A nanobody against staphylococcal general stress protein 13

The starting design was a nanobody, modelled against the strands and adjoining loops of general stress protein 13 from Staphylococcus. Every structure and binding outcome here was predicted by computer, and none was measured.

Target sequence: MNNYKIGQHIKVRVTGIQPYGAFVETPNHTEGLIHISEIMDDYVHNLKKFLSEGQIVKAKILSIDDEGKLNLSLKDNDYFKIMSVRRKNNQY

Starting nanobody: QVQLVESGGGLAKPGGSLRLSCVATGTLTNVNSKGWYRQAPGKDRELVAEIFRSGKTYYADSVKGRFTISRDDAKNAVYLQMSDLKSEDTAVYYCNIREYIISGGGPSVKHYWGQGTRVTVSS

A model of the two together, with the target as the first chain:
Amino acid sequence: MNNYKIGQHIKVRVTGIQPYGAFVETPNHTEGLIHISEIMDDYVHNLKKFLSEGQIVKAKILSIDDEGKLNLSLKDNDYFKIMSVRRKNNQY
Amino acid sequence: QVQLVESGGGLAKPGGSLRLSCVATGTLTNVNSKGWYRQAPGKDRELVAEIFRSGKTYYADSVKGRFTISRDDAKNAVYLQMSDLKSEDTAVYYCNIREYIISGGGPSVKHYWGQGTRVTVSS
């Protein structure tokens, strides 16, 4: 049984990168997806510039589907927040 | 109808070597990753090593420098070369292959698991 809760932050390992998002696995081997729109507030064109296979990142659980698979977000992650601010500052 | 067949387990002495093999029967069309997990008696299953679509690898800290994962994509196979074996490596080793799929709820991953091959490291 998964003890994961919506809003919880967990560390996940990136297992695959697709144009629409990154697949991840949790420590108890639950599958998840971080949609490309959930990387940061700014538009992200190329996920591979921000994530790599095997990378461990801390993500927030947004929802859990009927099969127990997680939808996650990096928007609350301090590293990705900092990158978003730097990109906005560099545009001006 | 995909089945994973592991082989290569057995008894080894500390410092010894074993090579695990895992070959998929059936068709896998869109593989995400291939890997090895292990489970010792009374412990949770843990990831040992993973090889991703890109060819990049990931190893648990406990096996870095001692184990090497490799694959043969034409055979839908994955291998684990284990060297400098230690008693704490004693476990049942499970092959895992992740396949990208499309379901009614969108993109997902399907896991295929082997039945496990036992590795025992003892003096």

Residues are numbered sequentially along each chain, without an antibody numbering scheme. From the framework, Tyr37 hydrogen-bonded to target Glu25, the Arg45 backbone to target His29, and Leu47 rested on target Arg13. In CDR2, Glu50 formed a salt bridge with that arginine, flanked by Phe52 and Tyr58. In CDR3, Arg98 paired with target Glu25 and Glu31, while Tyr100 and Val109 lay against target Phe23. Each candidate was compared with the parent sequence, meaning the best design up to that point.

The first candidate combined N32S, E50W, F52L and Y58S, which were predicted to compromise affinity severely. No reliable bound structure emerged. In the parent, Glu50 had paired with target Arg13, Phe52 had covered target Thr15, Glu53 and Gly54, and Tyr58 had leaned on target Arg13. Losing the acid and both rings plausibly stripped CDR2 of its grip, though no single substitution could be blamed.

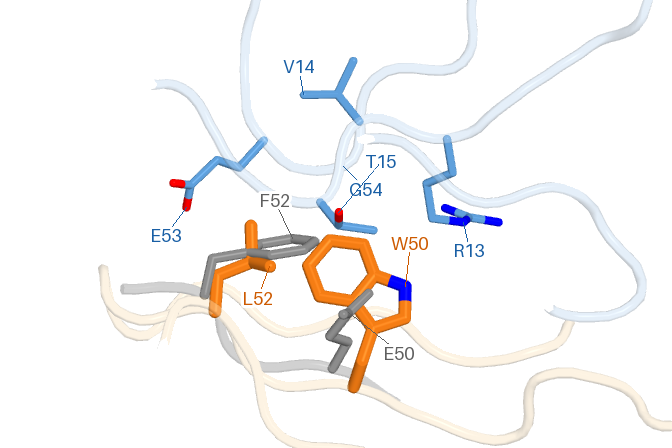
F52L and E50W are shown near target Arg13, Thr15 and Glu53, with old side chains gray, new ones orange and target residues blue. In every panel, a dashed line is a polar contact in that particular model; the discussion ignores those that don't recur across predictions.

With the parent sequence as the baseline, V109L lowered predicted affinity. The longer CDR3 side chain stayed on target Phe23 but traded packing on target Glu31 for a backbone hydrogen bond. Tyr100 gained a hydrogen bond to the backbone of target Ile17, while framework Tyr37 and Leu47 lost their contacts. The binder may have shifted toward its loops at the framework's expense.

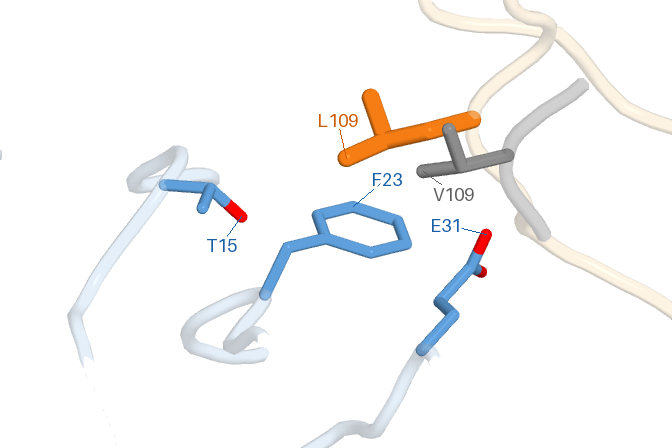
V109L is shown with target Thr15, Phe23 and Glu31.

For R98S with Y100W, the prediction was much poorer binding, with no dependable pose. Serine could not replace the salt bridges from Arg98 to target Glu25 and Glu31, and tryptophan needed more room than Tyr100 had occupied against target Gln18 and Phe23. Either change could have unsettled CDR3.

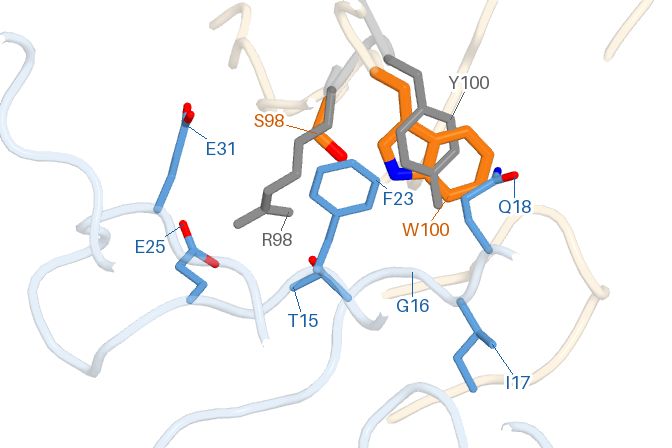
Y100W and R98S are shown with target Gln18, Phe23, Glu25 and Glu31.

In the candidate carrying S33N, K56R, P107S and V109T, the modelled hold on the target was far weaker, and the binder could not be placed with confidence. Ser33 and Lys56 had only grazed the target, but Pro107 had rested on target Tyr20 and Val109 on target Phe23. Putting polar side chains against these aromatic rings may have been costly.

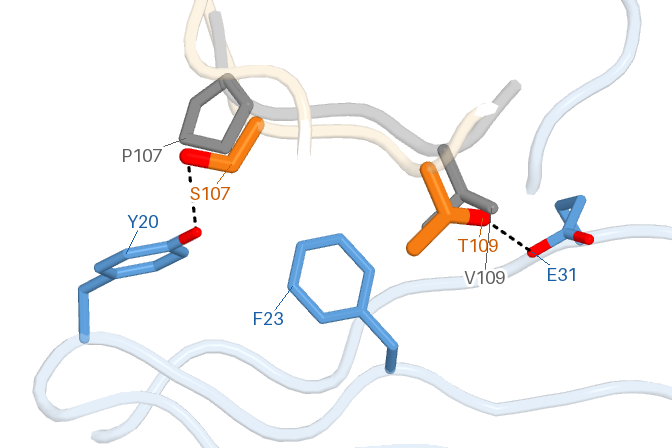
V109T and P107S are shown with target Tyr20, Phe23 and Glu31.

Judged against the parent sequence, R98K conferred greatly diminished predicted binding and left the pose uncertain. Lysine kept the positive charge but lacked the broad guanidinium group with which Arg98 had reached both target Glu25 and Glu31. That reach may have mattered in this particular parent.

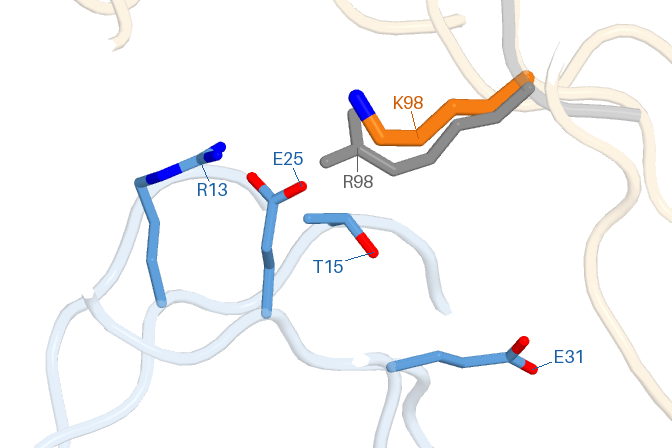
R98K is shown with target Arg13, Glu25 and Glu31.

When the binder took on N32A, its predicted engagement with the target was enhanced. Asn32 in CDR1 had brushed target Thr15, Gly16 and Phe23, whereas alanine only skimmed Thr15. Tyr100 gained a hydrogen bond to the backbone of target Ile17, suggesting that the smaller neighbour let it settle against the strand. N32A was carried into the parent sequence.

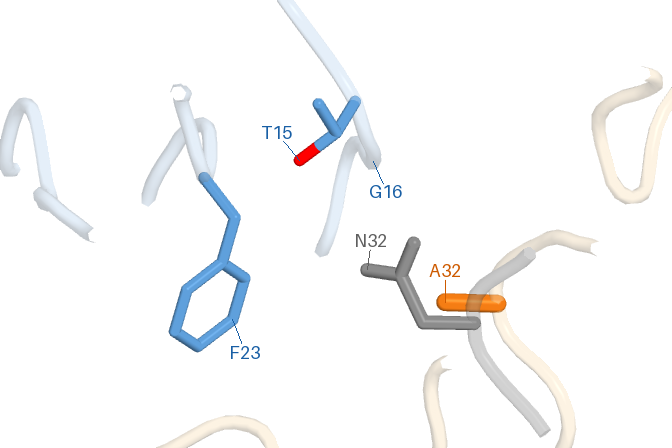
N32A is shown with target Thr15, Gly16 and Phe23.

Together, Y100H and H111F were predicted to cut affinity sharply, and no convincing complex formed. Histidine was shorter than Tyr100, which had lain across target Gly16, Gln18 and Phe23 and bonded to the Ile17 backbone. Phenylalanine could not make the hydrogen bond from His111 to target Glu31. Both rings were replaced by rings, but the placement of their polar atoms probably mattered.

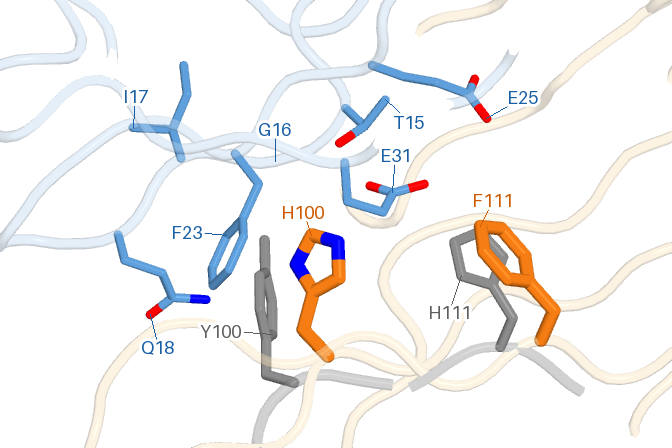
Y100H and H111F are shown with target Ile17, Gln18, Phe23 and Glu31.

Relative to the parent sequence, A32N, S33A, R53S and S103G lowered predicted affinity steeply, leaving no trustworthy pose. A32N undid the earlier gain, Ser33 and Arg53 had made only glancing contacts, and Ser103 had no steady partner. These contacts did not explain so large a fall.

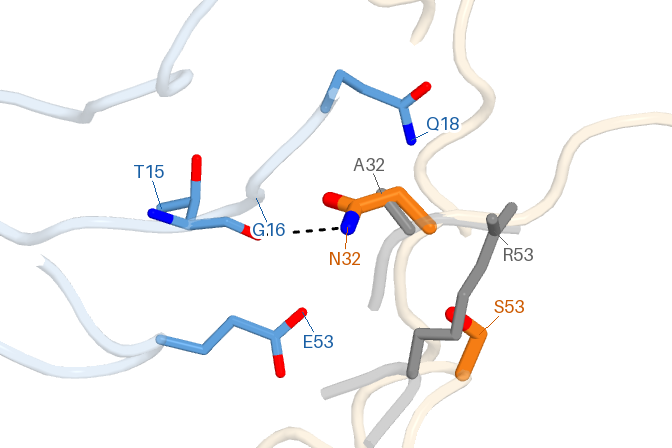
A32N and R53S are shown with target Thr15, Gly16, Gln18 and Glu53.

The computed verdict on E50H, F52N, R98H and P107L was far poorer binding, without a credible bound structure. Histidines, mostly uncharged at neutral pH, replaced Glu50 and Arg98, the salt-bridge partners of target Arg13, Glu25 and Glu31. The Phe52 ring over target Thr15 and the Pro107 ring on target Tyr20 went too, so the cause could not be narrowed down.

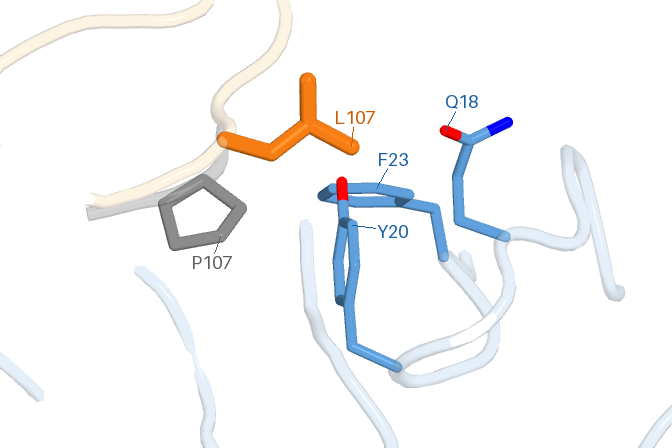
P107L is laid onto the earlier design's pose near target Gln18, Tyr20 and Phe23.

With V31I, R53S, R98Y and H111N, the binder's expected hold was much weaker and its position unresolved. Val31 and Arg53 had made little or no contact. Tyrosine removed the charge that Arg98 had offered target Glu25 and Glu31, and asparagine shortened the reach of position 111 toward the latter. This acidic patch was the likelier source of trouble.

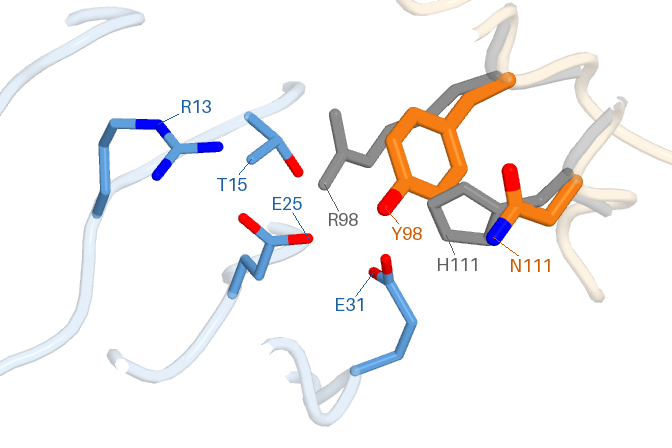
R98Y and H111N are laid onto the earlier design's pose near target Arg13, Glu25 and Glu31.

Against the parent sequence, A32D, Y58Q, R98E and V109H gave greatly diminished predicted binding, with no settled pose. Glutamate at 98 would have faced target Glu25 and Glu31, turning attraction into repulsion. Polar side chains also replaced Ala32 near target Thr15, Tyr58 on target Arg13, Gly54 and Ile56, and Val109 on target Phe23. Any of these may have contributed.

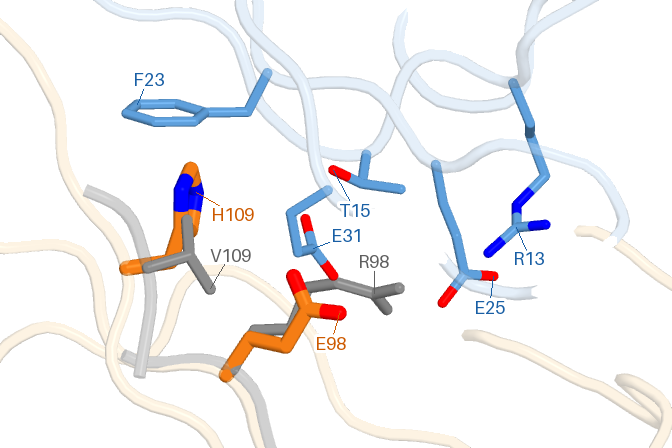
R98E and V109H are laid onto the earlier design's pose near target Phe23, Glu25 and Glu31.

With R53S alone, engagement was predicted to be preserved. Arg53 in CDR2 had merely grazed target Gln18 and Glu53, and serine still brushed the latter. Binder Ser54 lost a backbone hydrogen bond to target Glu53, while Val109 gained packing on target Glu31. The arginine seemed dispensable, but the parent sequence stayed as it was.

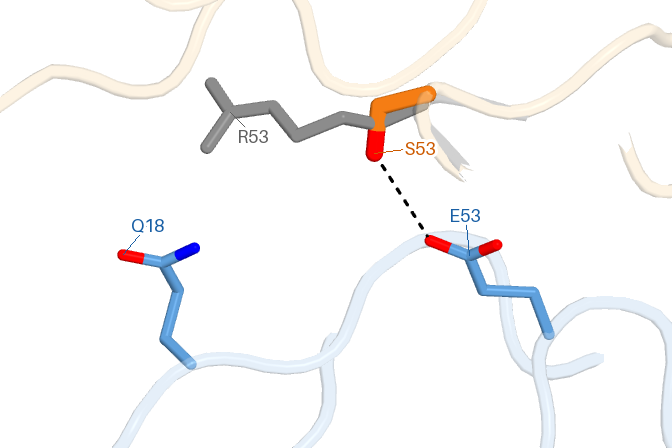
R53S is shown with target Gln18 and Glu53.

The S108L substitution heavily compromised predicted affinity. Serine and leucine alike made only faint contact with target Phe23 and Lys69, so the contacts offered no explanation. A CDR3 position could evidently be sensitive while hardly touching the target.

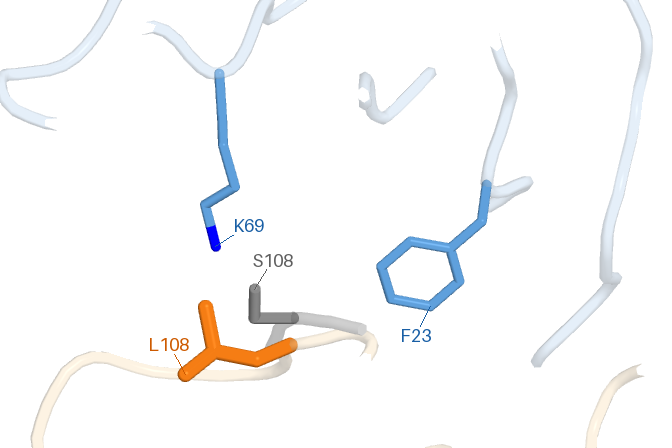
S108L is shown with target Phe23 and Lys69.

Taking the parent sequence as the baseline, F52Y with V109L raised predicted affinity. Tyr52 kept the ring's packing on target Thr15, Glu53 and Gly54 and added a hydrogen bond to target Arg13. Leu109 extended its packing from target Phe23 to Glu31, while Arg98 lost its salt bridge to that glutamate and His111 its packing there. Tyr37 also stopped packing on target Glu25. Since V109L had fared worse alone, the new hydroxyl was an attractive explanation, but N32A had been added in between and F52Y was never tested by itself. Both substitutions were carried forward.

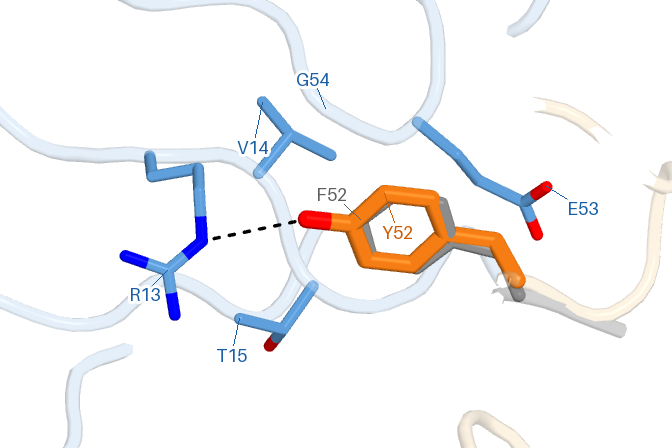
F52Y is shown with target Arg13, Thr15, Glu53 and Gly54.

For S33A, the prediction was essentially unaffected binding. Alanine skimmed target Thr15 as serine had, so the CDR1 hydroxyl appeared unnecessary. Around target Glu31, Arg98 regained its salt bridge and His111 its packing, while Leu109 lost its packing. The parent sequence was retained.

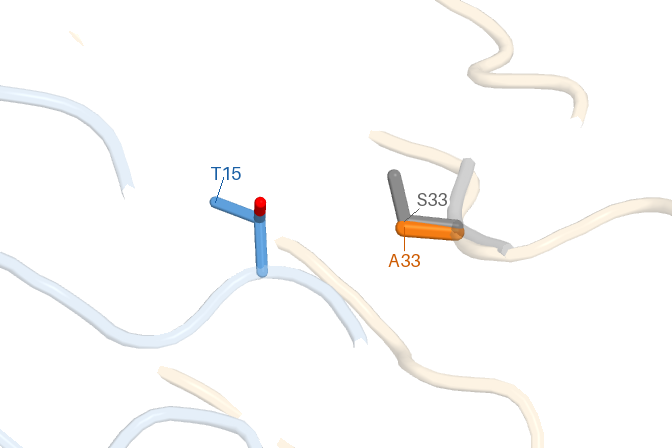
S33A is shown with target Thr15.

In the candidate with S33A, R53S, R98K and G105S, the modelled hold on the target was stronger. Ala33 still only brushed target Thr15, but Ser53 now hydrogen-bonded to target Glu53, and Ser105 bonded to target Glu67 where glycine had had no steady partner. Tyr58 gained packing on target Gly54. Lys98 kept the arginine's packing on target Thr15 and salt bridge to target Glu25.

Lysine may have been tolerated this time because the arginine in this parent no longer bridged to target Glu31. The new hydrogen bonds to the target's loops plausibly helped, although no substitution could take sole credit. All four entered the parent sequence.

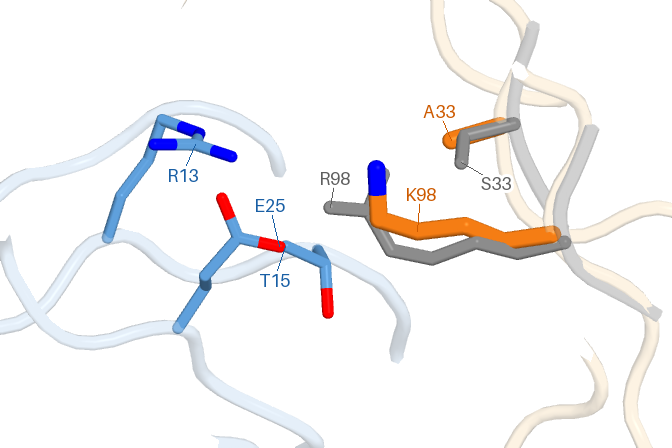
R98K and S33A are shown with target Arg13, Thr15 and Glu25.

Judged against the parent sequence, P107I conferred markedly diminished predicted binding. Isoleucine kept contact with target Tyr20, added a backbone hydrogen bond to it and reached target Phe23. However, Leu109 lost its backbone hydrogen bond to target Glu31, and Tyr58 its packing on target Gly54. Proline's rigidity may have held CDR3 in a shape that mattered more than the added contacts.

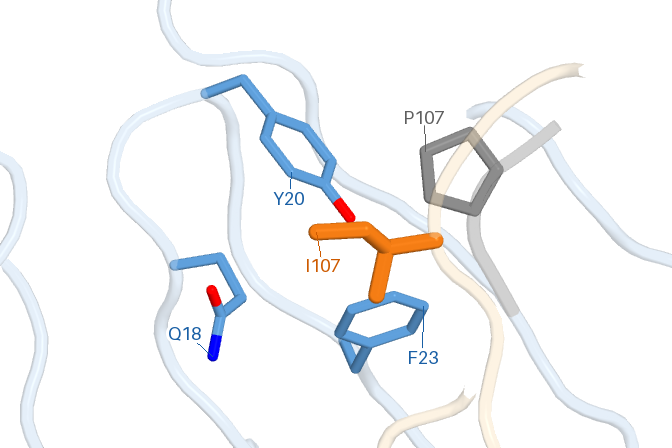
P107I is shown with target Gln18, Tyr20 and Phe23.

The best design overall therefore carried N32A, S33A, F52Y, R53S, R98K, G105S and V109L. Its interface was modelled with confidence, and it was predicted to bind far better than the starting nanobody.

Final nanobody: QVQLVESGGGLAKPGGSLRLSCVATGTLTNVAAKGWYRQAPGKDRELVAEIYSSGKTYYADSVKGRFTISRDDAKNAVYLQMSDLKSEDTAVYYCNIKEYIISGSGPSLKHYWGQGTRVTVSS

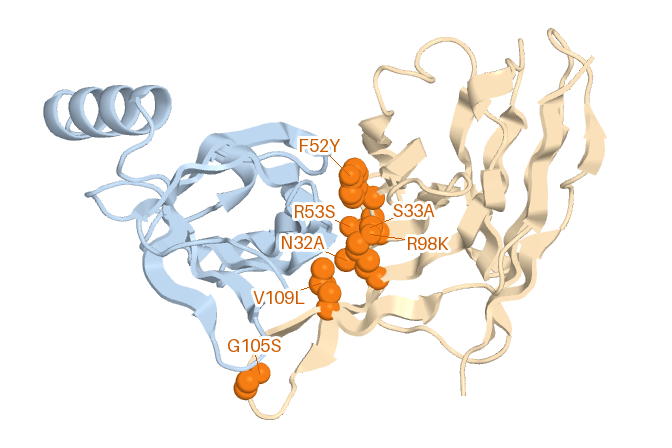
The whole final complex is shown with the target pale blue, the binder pale orange and the side chains that differ from the start as orange spheres.

Taken together, the predictions favored a binder that met the target's strands with complementary charges and aromatic rings. Target Arg13 was served by an acid at binder position 50 and tyrosines at 52 and 58. Target Glu25 paired with framework Tyr37 and a positive side chain at 98, where lysine was accepted only in the later background. Around target Phe23 and Tyr20, the favored arrangement was Tyr100, Pro107 and an aliphatic residue at 109, with leucine succeeding only alongside other changes. Alanine suited position 32, and serines at 53, 54, 105 and 108 supplied hydrogen bonds to target Glu53, Glu67 and Lys69.

The predictions disfavored isoleucine at 107 and leucine at 108. Every candidate that removed the charge at 50 or 98, or replaced Tyr58, Tyr100 or His111, also fared much worse, though always with other substitutions present. What the predictions favored was keeping that core and making modest changes around it, each judged in the sequence that would carry it.